Designing an antibody against a ribbon-helix-helix protein

A surface that mixes opposite charges, exposed backbone and hydrophobic groups poses a difficult chemical problem, since a binder must compensate for the water it strips from each polar group while also fitting the nonpolar ones. The ribbon-helix-helix domain-containing protein from Alphaproteobacteria presents such a site, with strands bearing lysine, arginine and histidine beside helices bearing both charged and hydrophobic side chains. All structures and binding effects described here are computed, not measured.

Target sequence: MTTPYHPPVKHSVRIDGHRTSISLEPVFWDLLRHAAARRGLAVNTLVASIDTERIGSETPPGLAGAIRIWLATHELAPRAQKGDGIASAALSKGGSDSP

Starting antibody Fv: VH: EVQLVESGGGLVQPGGSLRLSCAASGFTFSEFGMNWVRQAPGKGLEWVGEIEDDLNLFTTHYAESVKGRFTISRDDSKNSLYLQMNSLKTEDTAVYYCARDEYPGDTGDNPEDNEQPWGQGTTVTVSS VL: DIVMTQTPLSLSVTPGQPASISCKSSQSLVYRDGDIYLNWVLQKPGQSPQRLIYEVSNRDSGVPDRFSGSGSGTDFTLKISRVEAEDVGVYYCMQLLTLPTFGQGTKLEIK

The two are predicted to dock like this:
């Protein structure tokens, strides 16, 4: 097993009527694509939602950072603290496919 | 190297139709949004429209001057971008360029990429 | 649609002298996060357009440091500190806050 180290890759996407550039490592682009697909959304729609949330936070991070935080919280959520995510999958004996 | 090559331009009468193609190579076409930009003779640049990638469900957007008459499509299996132009007017006479939305690795790795995001253009002349 | 207005539409400059191009937008280009969606594009004679400056003041890779962009809100400026022969062409400002629109272009010539 190897860690997929890679520099960030920049993509331009349209959100809320404007074009913006986002730099994310490929592993995060893959996670973002999968998260959007599971929700029946285009990637730019999910990004627009995250952008709205981050701007409204007390100390807004940049959009790329907000996306990483969101993915860590919603797609990589650990343990049993929230009763979902990886802990729930382990209890169900899931593990057919990713994530 | 990144290449975009437009084709399909020509002479057409007002009210006619024409289909332009843009062949892409040197990058993973399916990962990028694509644009059409035109330049009328002796005039400046005008954005025509865009089509987003598969991640963004191939959503299209158009300038008001062409909305309802032009349709942008793409075929990722052929690395090709298309512009279907219907109900052509004399003011649609221009050189038409295709352009890539963004180049992977432009995070400072490859400065020459700024010089390659556009094709060479194909000329459309609408006249009676 | 956001209208972009450039002045002058034509410049004739002695080599080594500065040049300045103004661009005004019909509405603010500032997005709610503070970013400003204004680019500068150059079309050299016989060539396709190429981006020089993004988000007001950031030079693309390979663009000489004699090019600088500035401005805010609705008023933007591209400056060339010392014009060289390879700088000839048509310069466009361009907004990307909404669907893209270009200024009319400024033709730069060497006298």
């Amino acid at each position: 097993m190897t860690t997929p180290y890679h520099p960030p890759v920049k993509h331009s996407v349209r959100i809320d009527g404007h074009r913006t550039s986002i730099s994310l490592e490929p592993v995060f682009w893959d996670l973002l694509r999968h998260a959007a697909a599971r929700r029946g959304l285009a990637v730019n729609t999910l990004v627009a939602s995250i952008d709205t949330e981050r701007i409204g936070s007390e100390t807004p991070p940049g959009l790329a950072g907000a996306i990483r935080i969101w993915l860590a919280t919603h797609e990589l959520a650990p343990r049993a603290q929230k009763g979902d995510g990886i802990a729930s999958a382990a209890l169900s004996k899931g593990g057919s496919d990713s994530p | 190297e990144v290449q975009l090559v437009e084709s399909g331009g020509g002479l057409v009468q007002p009210g006619g139709s024409l289909r332009l193609s843009c062949a892409a190579s040197g990058f993973t076409f399916s990962e990028f949004g694509m644009n059409w930009v035109r330049q009328a003779p002796g005039k400046g640049l005008e954005w025509v429209g865009e089509i987003e990638d598969d991640l963004n469900l191939f959503t299209t957007h158009y300038a008001e001057s062409v909305k309802g008459r032009f349709t942008i499509s793409r075929d990722d299996s052929k690395n090709s971008l298309y512009l279907q132009m219907n109900s052509l007017k004399t003011e649609d006479t221009a050189v038409y360029y295709c352009a890539r939305d963004e180049y992977p690795g432009d995070t400072g790795d490859n400065p020459e990429d700024n010089e390659q995001p556009w094709g060479q253009g194909t000329t459309v002349t609408v006249s009676s | 649609d956001i209208v972009m207005t450039q002045t002058p539409l034509s410049l004739s400059v002695t080599p080594g002298q500065p040049a300045s191009i103004s661009c005004k937008s019909s509405q603010s280009l500032v997005y709610r996060d503070g970013d400003i969606y204004l680019n500068w594009v150059l079309q050299k004679p016989g060539q396709s357009p190429q981006r020089l400056i993004y988000e007001v003041s950031n030079r693309d890779s390979g663009v000489p440091d004699r090019f600088s962009g500035s401005g805010s809100g609705t008023d933007f400026t591209l400056k060339i500190s010392r014009v060289e022969a390879e700088d000839v062409g048509v310069y466009y400002c361009m907004q990307l806050l909404t669907l893209p629109t270009f200024g009319q272009g400024t033709k730069l010539e060497i006298k």

The prefixes H: and L: mark the antibody's heavy and light chains, and target residues have no prefix. Numbering is sequential along each chain and follows no antibody convention.

In the starting model, H:Glu50 forms salt bridges with Arg14 and Arg19, and H:Asp101 also pairs with Arg19. CDR-H2 rests against Arg33 and the stretch from Ala42 to Asn44, while CDR-L1 covers His18 and reaches the helix carrying Asp51.

1. For the H:Glu52Asn and L:Tyr37Leu mutant, predicted binding to the target deteriorates. Originally H:Glu52 grazes Arg14 and Asn44, while L:Tyr37 lies against His18 and hydrogen-bonds to it. The mutant cannot be placed reliably, so loss of the ring and loss of the charge both remain possible causes.

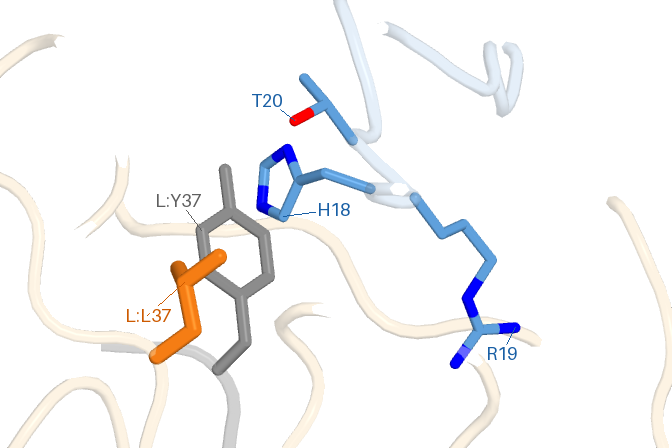
L:Tyr37Leu is shown with the old side chain in gray, the new one in orange, and target residues His18, Arg19 and Thr20 in blue. Here and below, any dashes link polar atoms that lie close in one sampled model; some don't hold up in repeat predictions, and the text doesn't count them.

2. The H:Pro104Gly mutant's computed affinity for the target increases. Neither residue makes a lasting target contact from this CDR-H3 position, but L:Leu97 now packs against His18. Removing proline's backbone constraint may let the loop and its neighbours settle more favorably. This mutant becomes the running best.

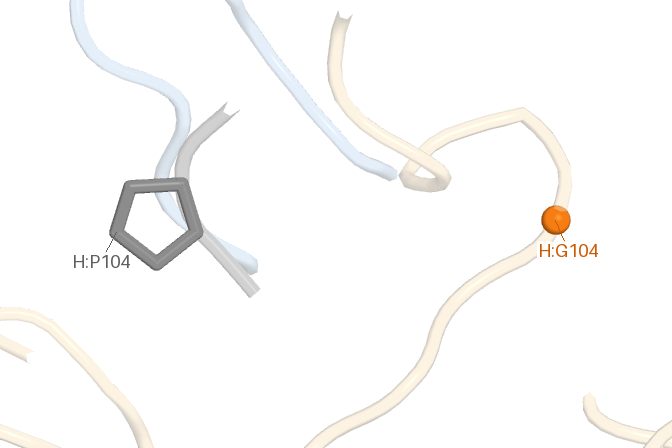
H:Pro104Gly is shown with the old binder superposed on the new pose and no target residue near enough to draw.

3. In the H:Tyr103Leu and L:Leu99Gly mutant, the modelled interaction is weakened. H:Leu103 packs against Lys10, His11 and Ser12, whereas the tyrosine meets Ser21, and L:Gly99 gives up a faint contact with Arg14. The antibody shifts, moving the H:Asn56 hydrogen bond from the Ser12 backbone to Asn44. The smaller side chains may fit less well, but their effects cannot be separated.

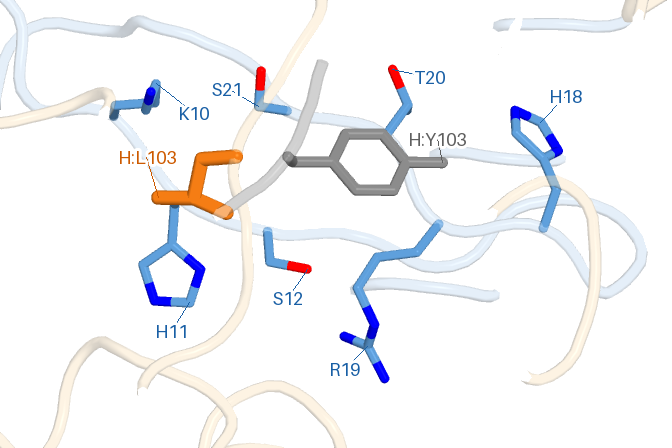
H:Tyr103Leu is shown with Lys10 to Ser12 and His18 to Ser21.

4. For the H:Gly105Phe mutant, binding is expected to be weaker than that of the running best. The glycine grazes Lys10, and the phenylalanine only brushes Arg19. The pose changes, adding H:Asn56 contacts with Asn44 but separating L:Tyr37 from Thr20 and L:Leu97 from His18. In this setting the ring apparently finds too little packing to repay the rearrangement.

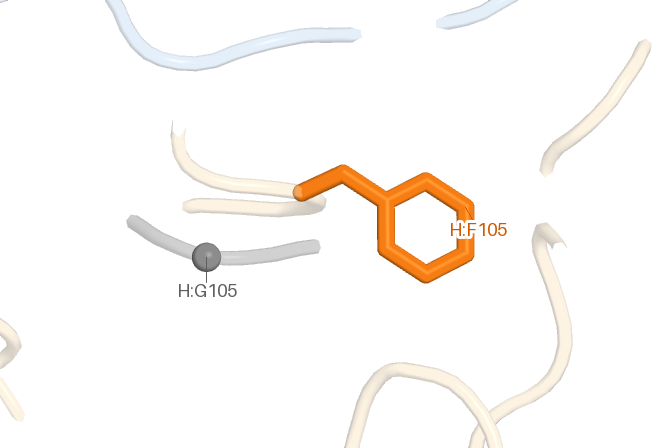
H:Gly105Phe is shown with the old binder superposed on the new pose and no target residue within drawing range.

5. For the H:Asp54Val mutant, predicted binding deteriorates sharply. The CDR-H2 aspartate has only marginal contact with Arg33, and the mutant yields no dependable complex. So slight a contact hardly explains the loss, although longer-range attraction or loop shape may matter.

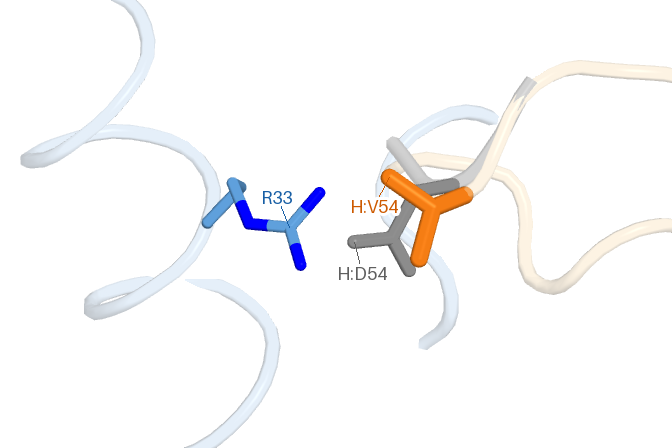
H:Asp54Val is shown near Arg33, with the mutant superposed on the earlier pose.

6. The computed affinity of the H:Asp101Glu and L:Leu99Gln mutant decreases. The longer acid keeps the Arg19 salt bridge and adds packing and a hydrogen bond to Ser12. L:Gln99 loses the leucine's light touch on Arg14, against which H:His61 now packs. These apparent net gains do not explain the result.

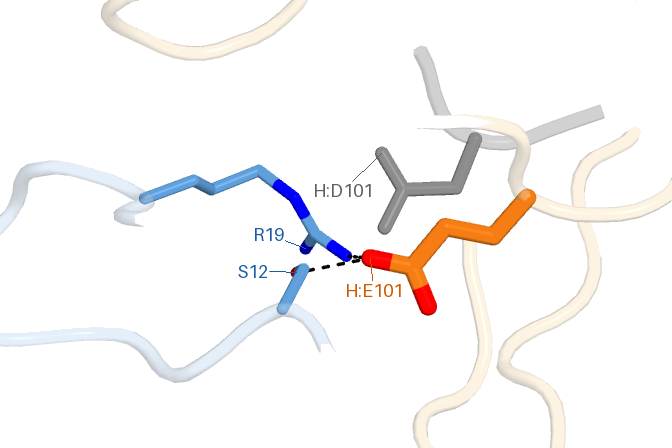
H:Asp101Glu is shown with Ser12 and Arg19.

7. In the H:Leu55Phe mutant, the predicted interaction is greatly weakened. The leucine nestles against His11, Trp29 and Arg33, where strand meets helix, whereas the mutant has no well-defined placement. A larger, rigid ring is plausibly too bulky at this point in CDR-H2.

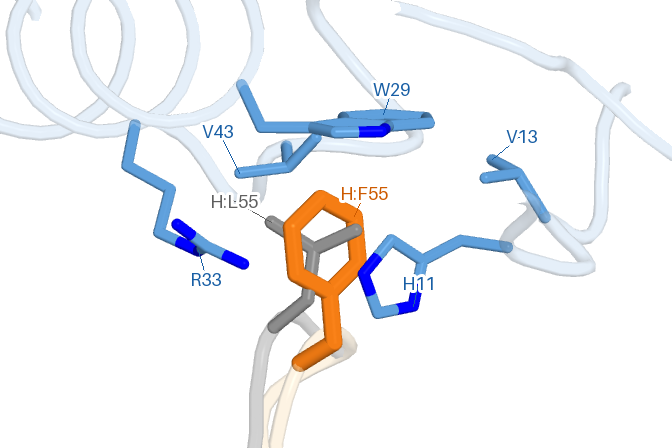
H:Leu55Phe is shown with His11, Val13, Trp29, Arg33 and Val43.

8. With H:Asn56Asp and L:Arg32Gly, modelled binding is weaker than that of the running best. H:Asp56 bonds to the backbone of Asn44 instead of Ser12. Removing the CDR-L1 arginine sacrifices salt bridges to Asp16 and Asp51, a hydrogen bond to Thr52 and most of its contact with Ile55. Abandoning this acidic patch is probably costly, though either mutation may contribute.

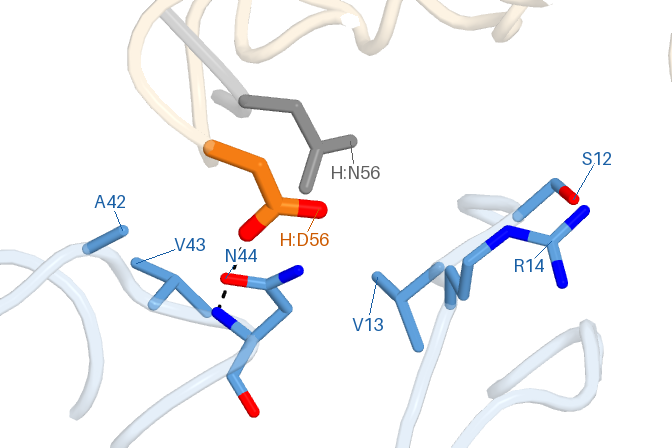
H:Asn56Asp is shown with Ser12 to Arg14 and Ala42 to Asn44.

9. For the H:Asp53Asn and H:Tyr103Gln mutant, binding is expected to deteriorate severely. In the running best, H:Asp53 hydrogen-bonds to His11 and H:Tyr103 rests on Ser21. Amides may substitute poorly for the charge or the ring, but the mutant's pose is too uncertain to tell.

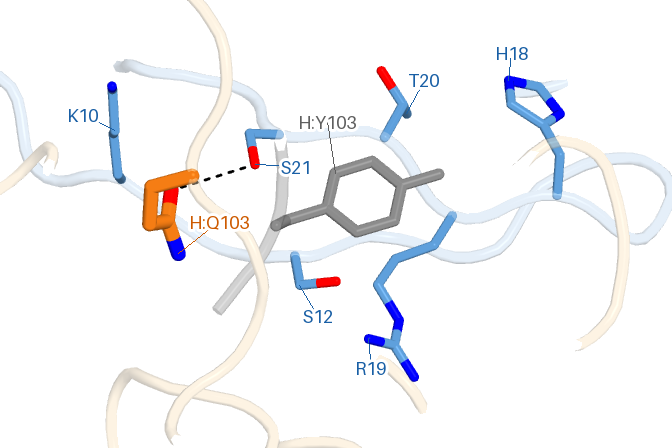
H:Tyr103Gln is shown with Lys10, Ser12 and His18 to Ser21.

10. The predicted affinity of the H:Tyr103Phe and H:Gly105Ala mutant decreases. Without its hydroxyl, the ring lies against Lys10 and His11 instead of Ser21, and the alanine loses the glycine's slight contact with Lys10. Either the missing hydroxyl or the added methyl group could alter how CDR-H3 sits.

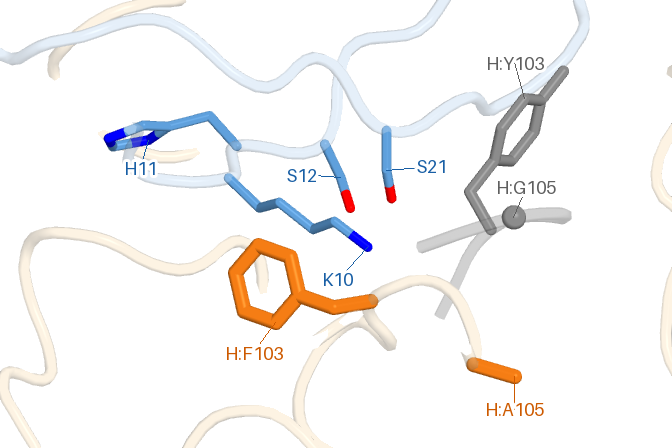
H:Tyr103Phe and H:Gly105Ala are shown with Lys10, His11, Ser12 and Ser21.

11. In the H:Leu55Thr and L:Leu96Gln mutant, the computed interaction is weakened. In a shifted pose, threonine keeps Arg33 and gains packing and a backbone hydrogen bond with Val43, but leaves His11 and Trp29. L:Gln96, like the leucine, only skims Arg19. Uncovering Trp29 may be a cost, although neither mutation is tested alone.

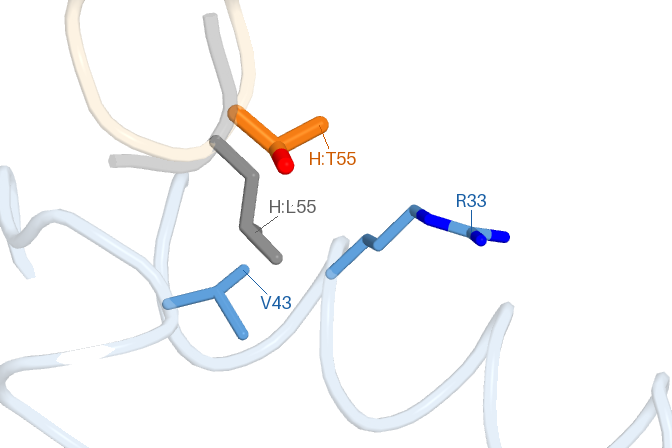
H:Leu55Thr is shown with Arg33 and Val43.

12. The H:Glu102Thr and H:Asp106Ile mutant is predicted to bind more weakly than the running best. Neither position touches the target consistently, before or after. Elsewhere H:Glu52 gains a salt bridge to Arg19 and L:Leu97 leaves His18. The effect is presumably indirect, through loop shape or reduced attraction to the basic strands.

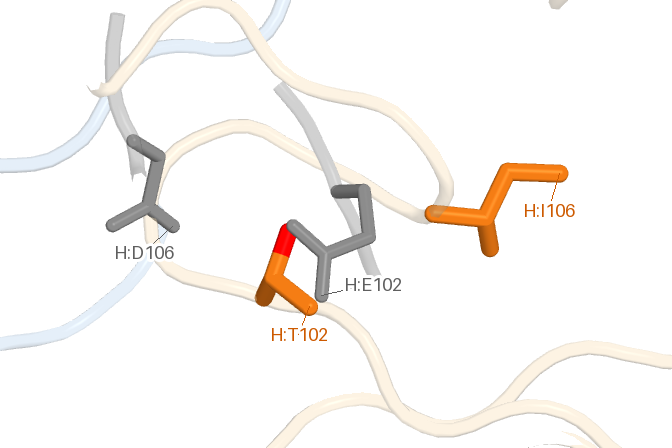
H:Glu102Thr and H:Asp106Ile are shown with no target residue close enough to draw.

13. For the L:Leu96Glu mutant, modelled binding deteriorates. A glancing contact between this CDR-L3 position and Arg19 becomes a salt bridge. Since that arginine already has acidic partners, another carboxylate may cost more in dehydration and repulsion than it returns.

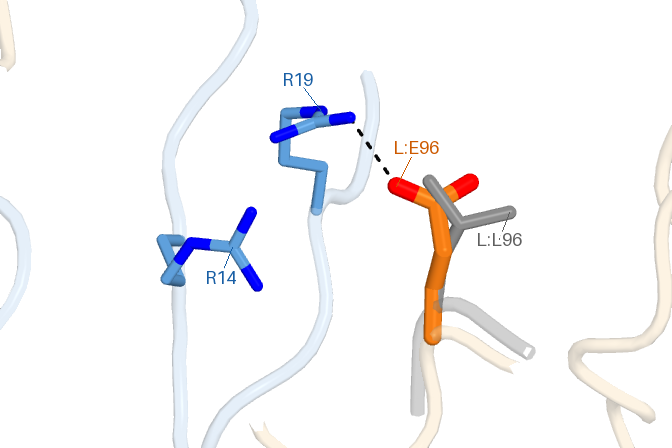
L:Leu96Glu is shown with Arg14 and Arg19.

14. The computed affinity of the H:Glu50Asn and L:Tyr37Phe mutant increases greatly. H:Asn50 gives up the salt bridges to Arg14 and Arg19 and merely brushes Arg14. L:Phe37 exchanges the tyrosine's hydrogen bond to Thr20 for packing along Arg19, Thr20 and Ser21. Meanwhile H:Glu52 and H:Asn56 gain contacts with Arg14, and H:Tyr103 with His11. Burying less charge and laying a nonpolar ring along the strand may both help, but neither is isolated. Both mutations join H:Pro104Gly in the running best.

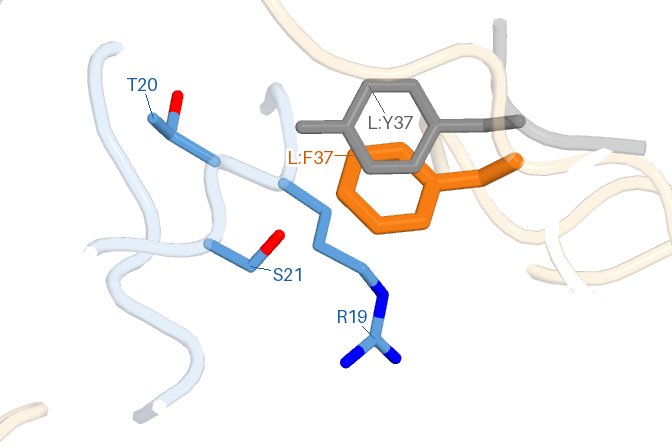
L:Tyr37Phe is shown with Arg19, Thr20 and Ser21.

15. In the H:Tyr103Trp and L:Arg32Ala mutant, the predicted interaction is severely weakened. In the running best, H:Tyr103 packs against Lys10, His11, Ser12 and Ser21 and pairs with the Ser12 backbone, while L:Arg32 bridges to Asp51 and lies on Ile55. No trustworthy pose emerges for the mutant. Crowding by the indole, loss of the ion pair, or both could be responsible.

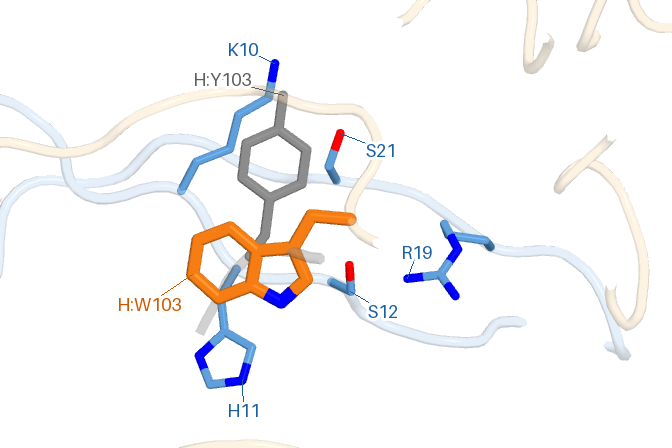
H:Tyr103Trp is shown on the earlier pose with Lys10, His11, Ser12, Arg19 and Ser21.

16. With H:Leu55Asn and H:Gly105Phe, binding is expected to be stronger than that of the running best. The pose shifts, and H:Asn55 relinquishes the leucine's packing against His11, Val13, Trp29 and Val43. It rests on Arg33, its backbone bonding to Val43 instead of Asn44. H:Phe105 trades the glycine's backbone bond to His11 for packing against Trp29 and Arg33, and H:Asn56 engages Ala42 to Asn44. Because H:Gly105Phe alone is unfavorable in mutant 4, the ring may need the space the leucine vacates, or the mutations retained from mutant 14. Both new mutations are carried forward.

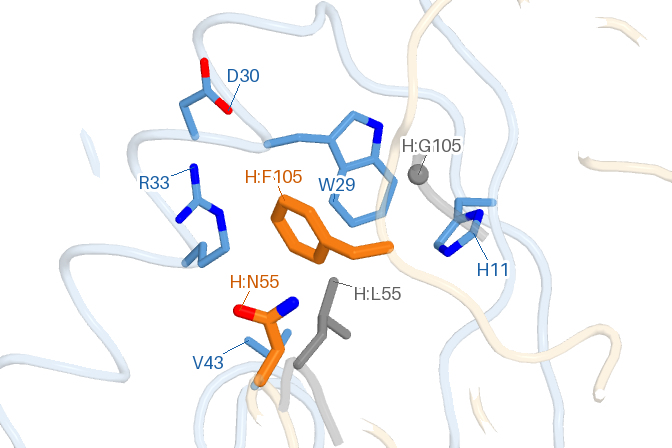
H:Leu55Asn and H:Gly105Phe are shown with His11, Trp29, Asp30, Arg33 and Val43.

17. For the L:Glu55Arg mutant, predicted binding deteriorates markedly. The CDR-L2 glutamate forms a salt bridge with Lys10, whereas the arginine finds no stable partner. The antibody moves, and H:Leu57, H:Gly104 and H:Phe105 lose contacts with Leu41, His11 and Trp29 respectively. The ion pair therefore seems to help orient the whole interface.

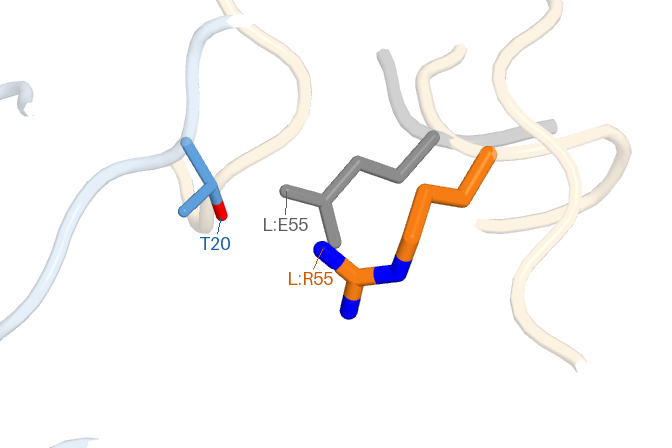
L:Glu55Arg is shown with Thr20.

18. The modelled affinity of the H:Asn56Asp and L:Phe37Tyr mutant decreases steeply. In an altered pose, H:Asp56 still packs against Asn44 but loses Ala42 and the hydrogen bonds to Val43 and Asn44. L:Tyr37 turns from Arg19 and Thr20 to pack and hydrogen-bond with His18. Aspartate's lack of a side-chain donor and the restored hydroxyl may each disturb the fit.

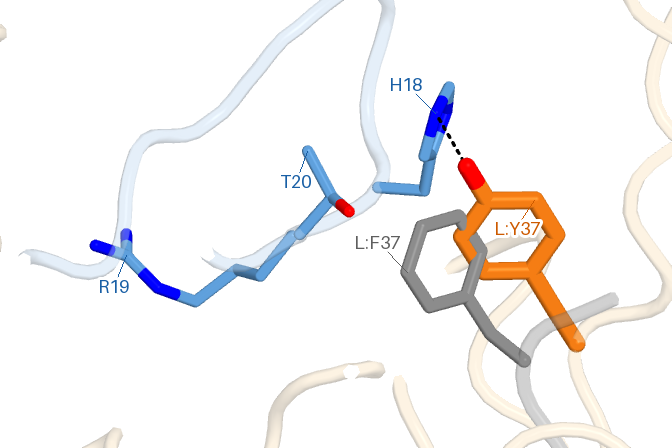
L:Phe37Tyr is shown with His18, Arg19 and Thr20.

The best design overall is mutant 16, which carries H:Glu50Asn, H:Leu55Asn, H:Pro104Gly, H:Gly105Phe and L:Tyr37Phe. It is predicted to bind far better than the starting antibody, and its interface is modelled with confidence.

Final sequence: VH: EVQLVESGGGLVQPGGSLRLSCAASGFTFSEFGMNWVRQAPGKGLEWVGNIEDDNNLFTTHYAESVKGRFTISRDDSKNSLYLQMNSLKTEDTAVYYCARDEYGFDTGDNPEDNEQPWGQGTTVTVSS VL: DIVMTQTPLSLSVTPGQPASISCKSSQSLVYRDGDIFLNWVLQKPGQSPQRLIYEVSNRDSGVPDRFSGSGSGTDFTLKISRVEAEDVGVYYCMQLLTLPTFGQGTKLEIK

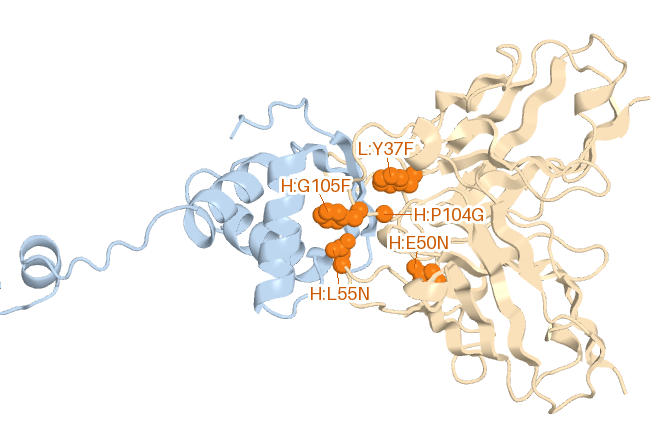
The final complex is shown with the target in pale blue, the antibody in pale orange and side chains that differ from the start as orange spheres.

The predictions favor a binder that combines selective charge pairing with well-placed aromatic rings. The basic strands take acids at L:Asp35 and L:Glu55 for Lys10 and at H:Asp101 for Arg19, while L:Arg32 answers Asp51. L:Phe37 lies along Arg19 and Thr20, and L:Tyr31, L:Leu97 and L:Thr98 surround His18. H:Phe105 covers Trp29 and Arg33 when accompanied by the small, polar H:Asn55. Nearby, the amide-bearing H:Asn56 bonds to Val43 and Asn44, and H:Leu57 packs against Leu41 and Ala42.

The models also favor a flexible H:Gly104 and retention of H:Asp54 and H:Tyr103, although the tyrosine is only ever replaced alongside another mutation. They disfavor a bulky ring at H:55, a positive charge at L:55 and an extra acid at L:96, and, less certainly, an acid at H:56. On this site, an added salt bridge or hydrogen bond does not by itself ensure stronger predicted binding.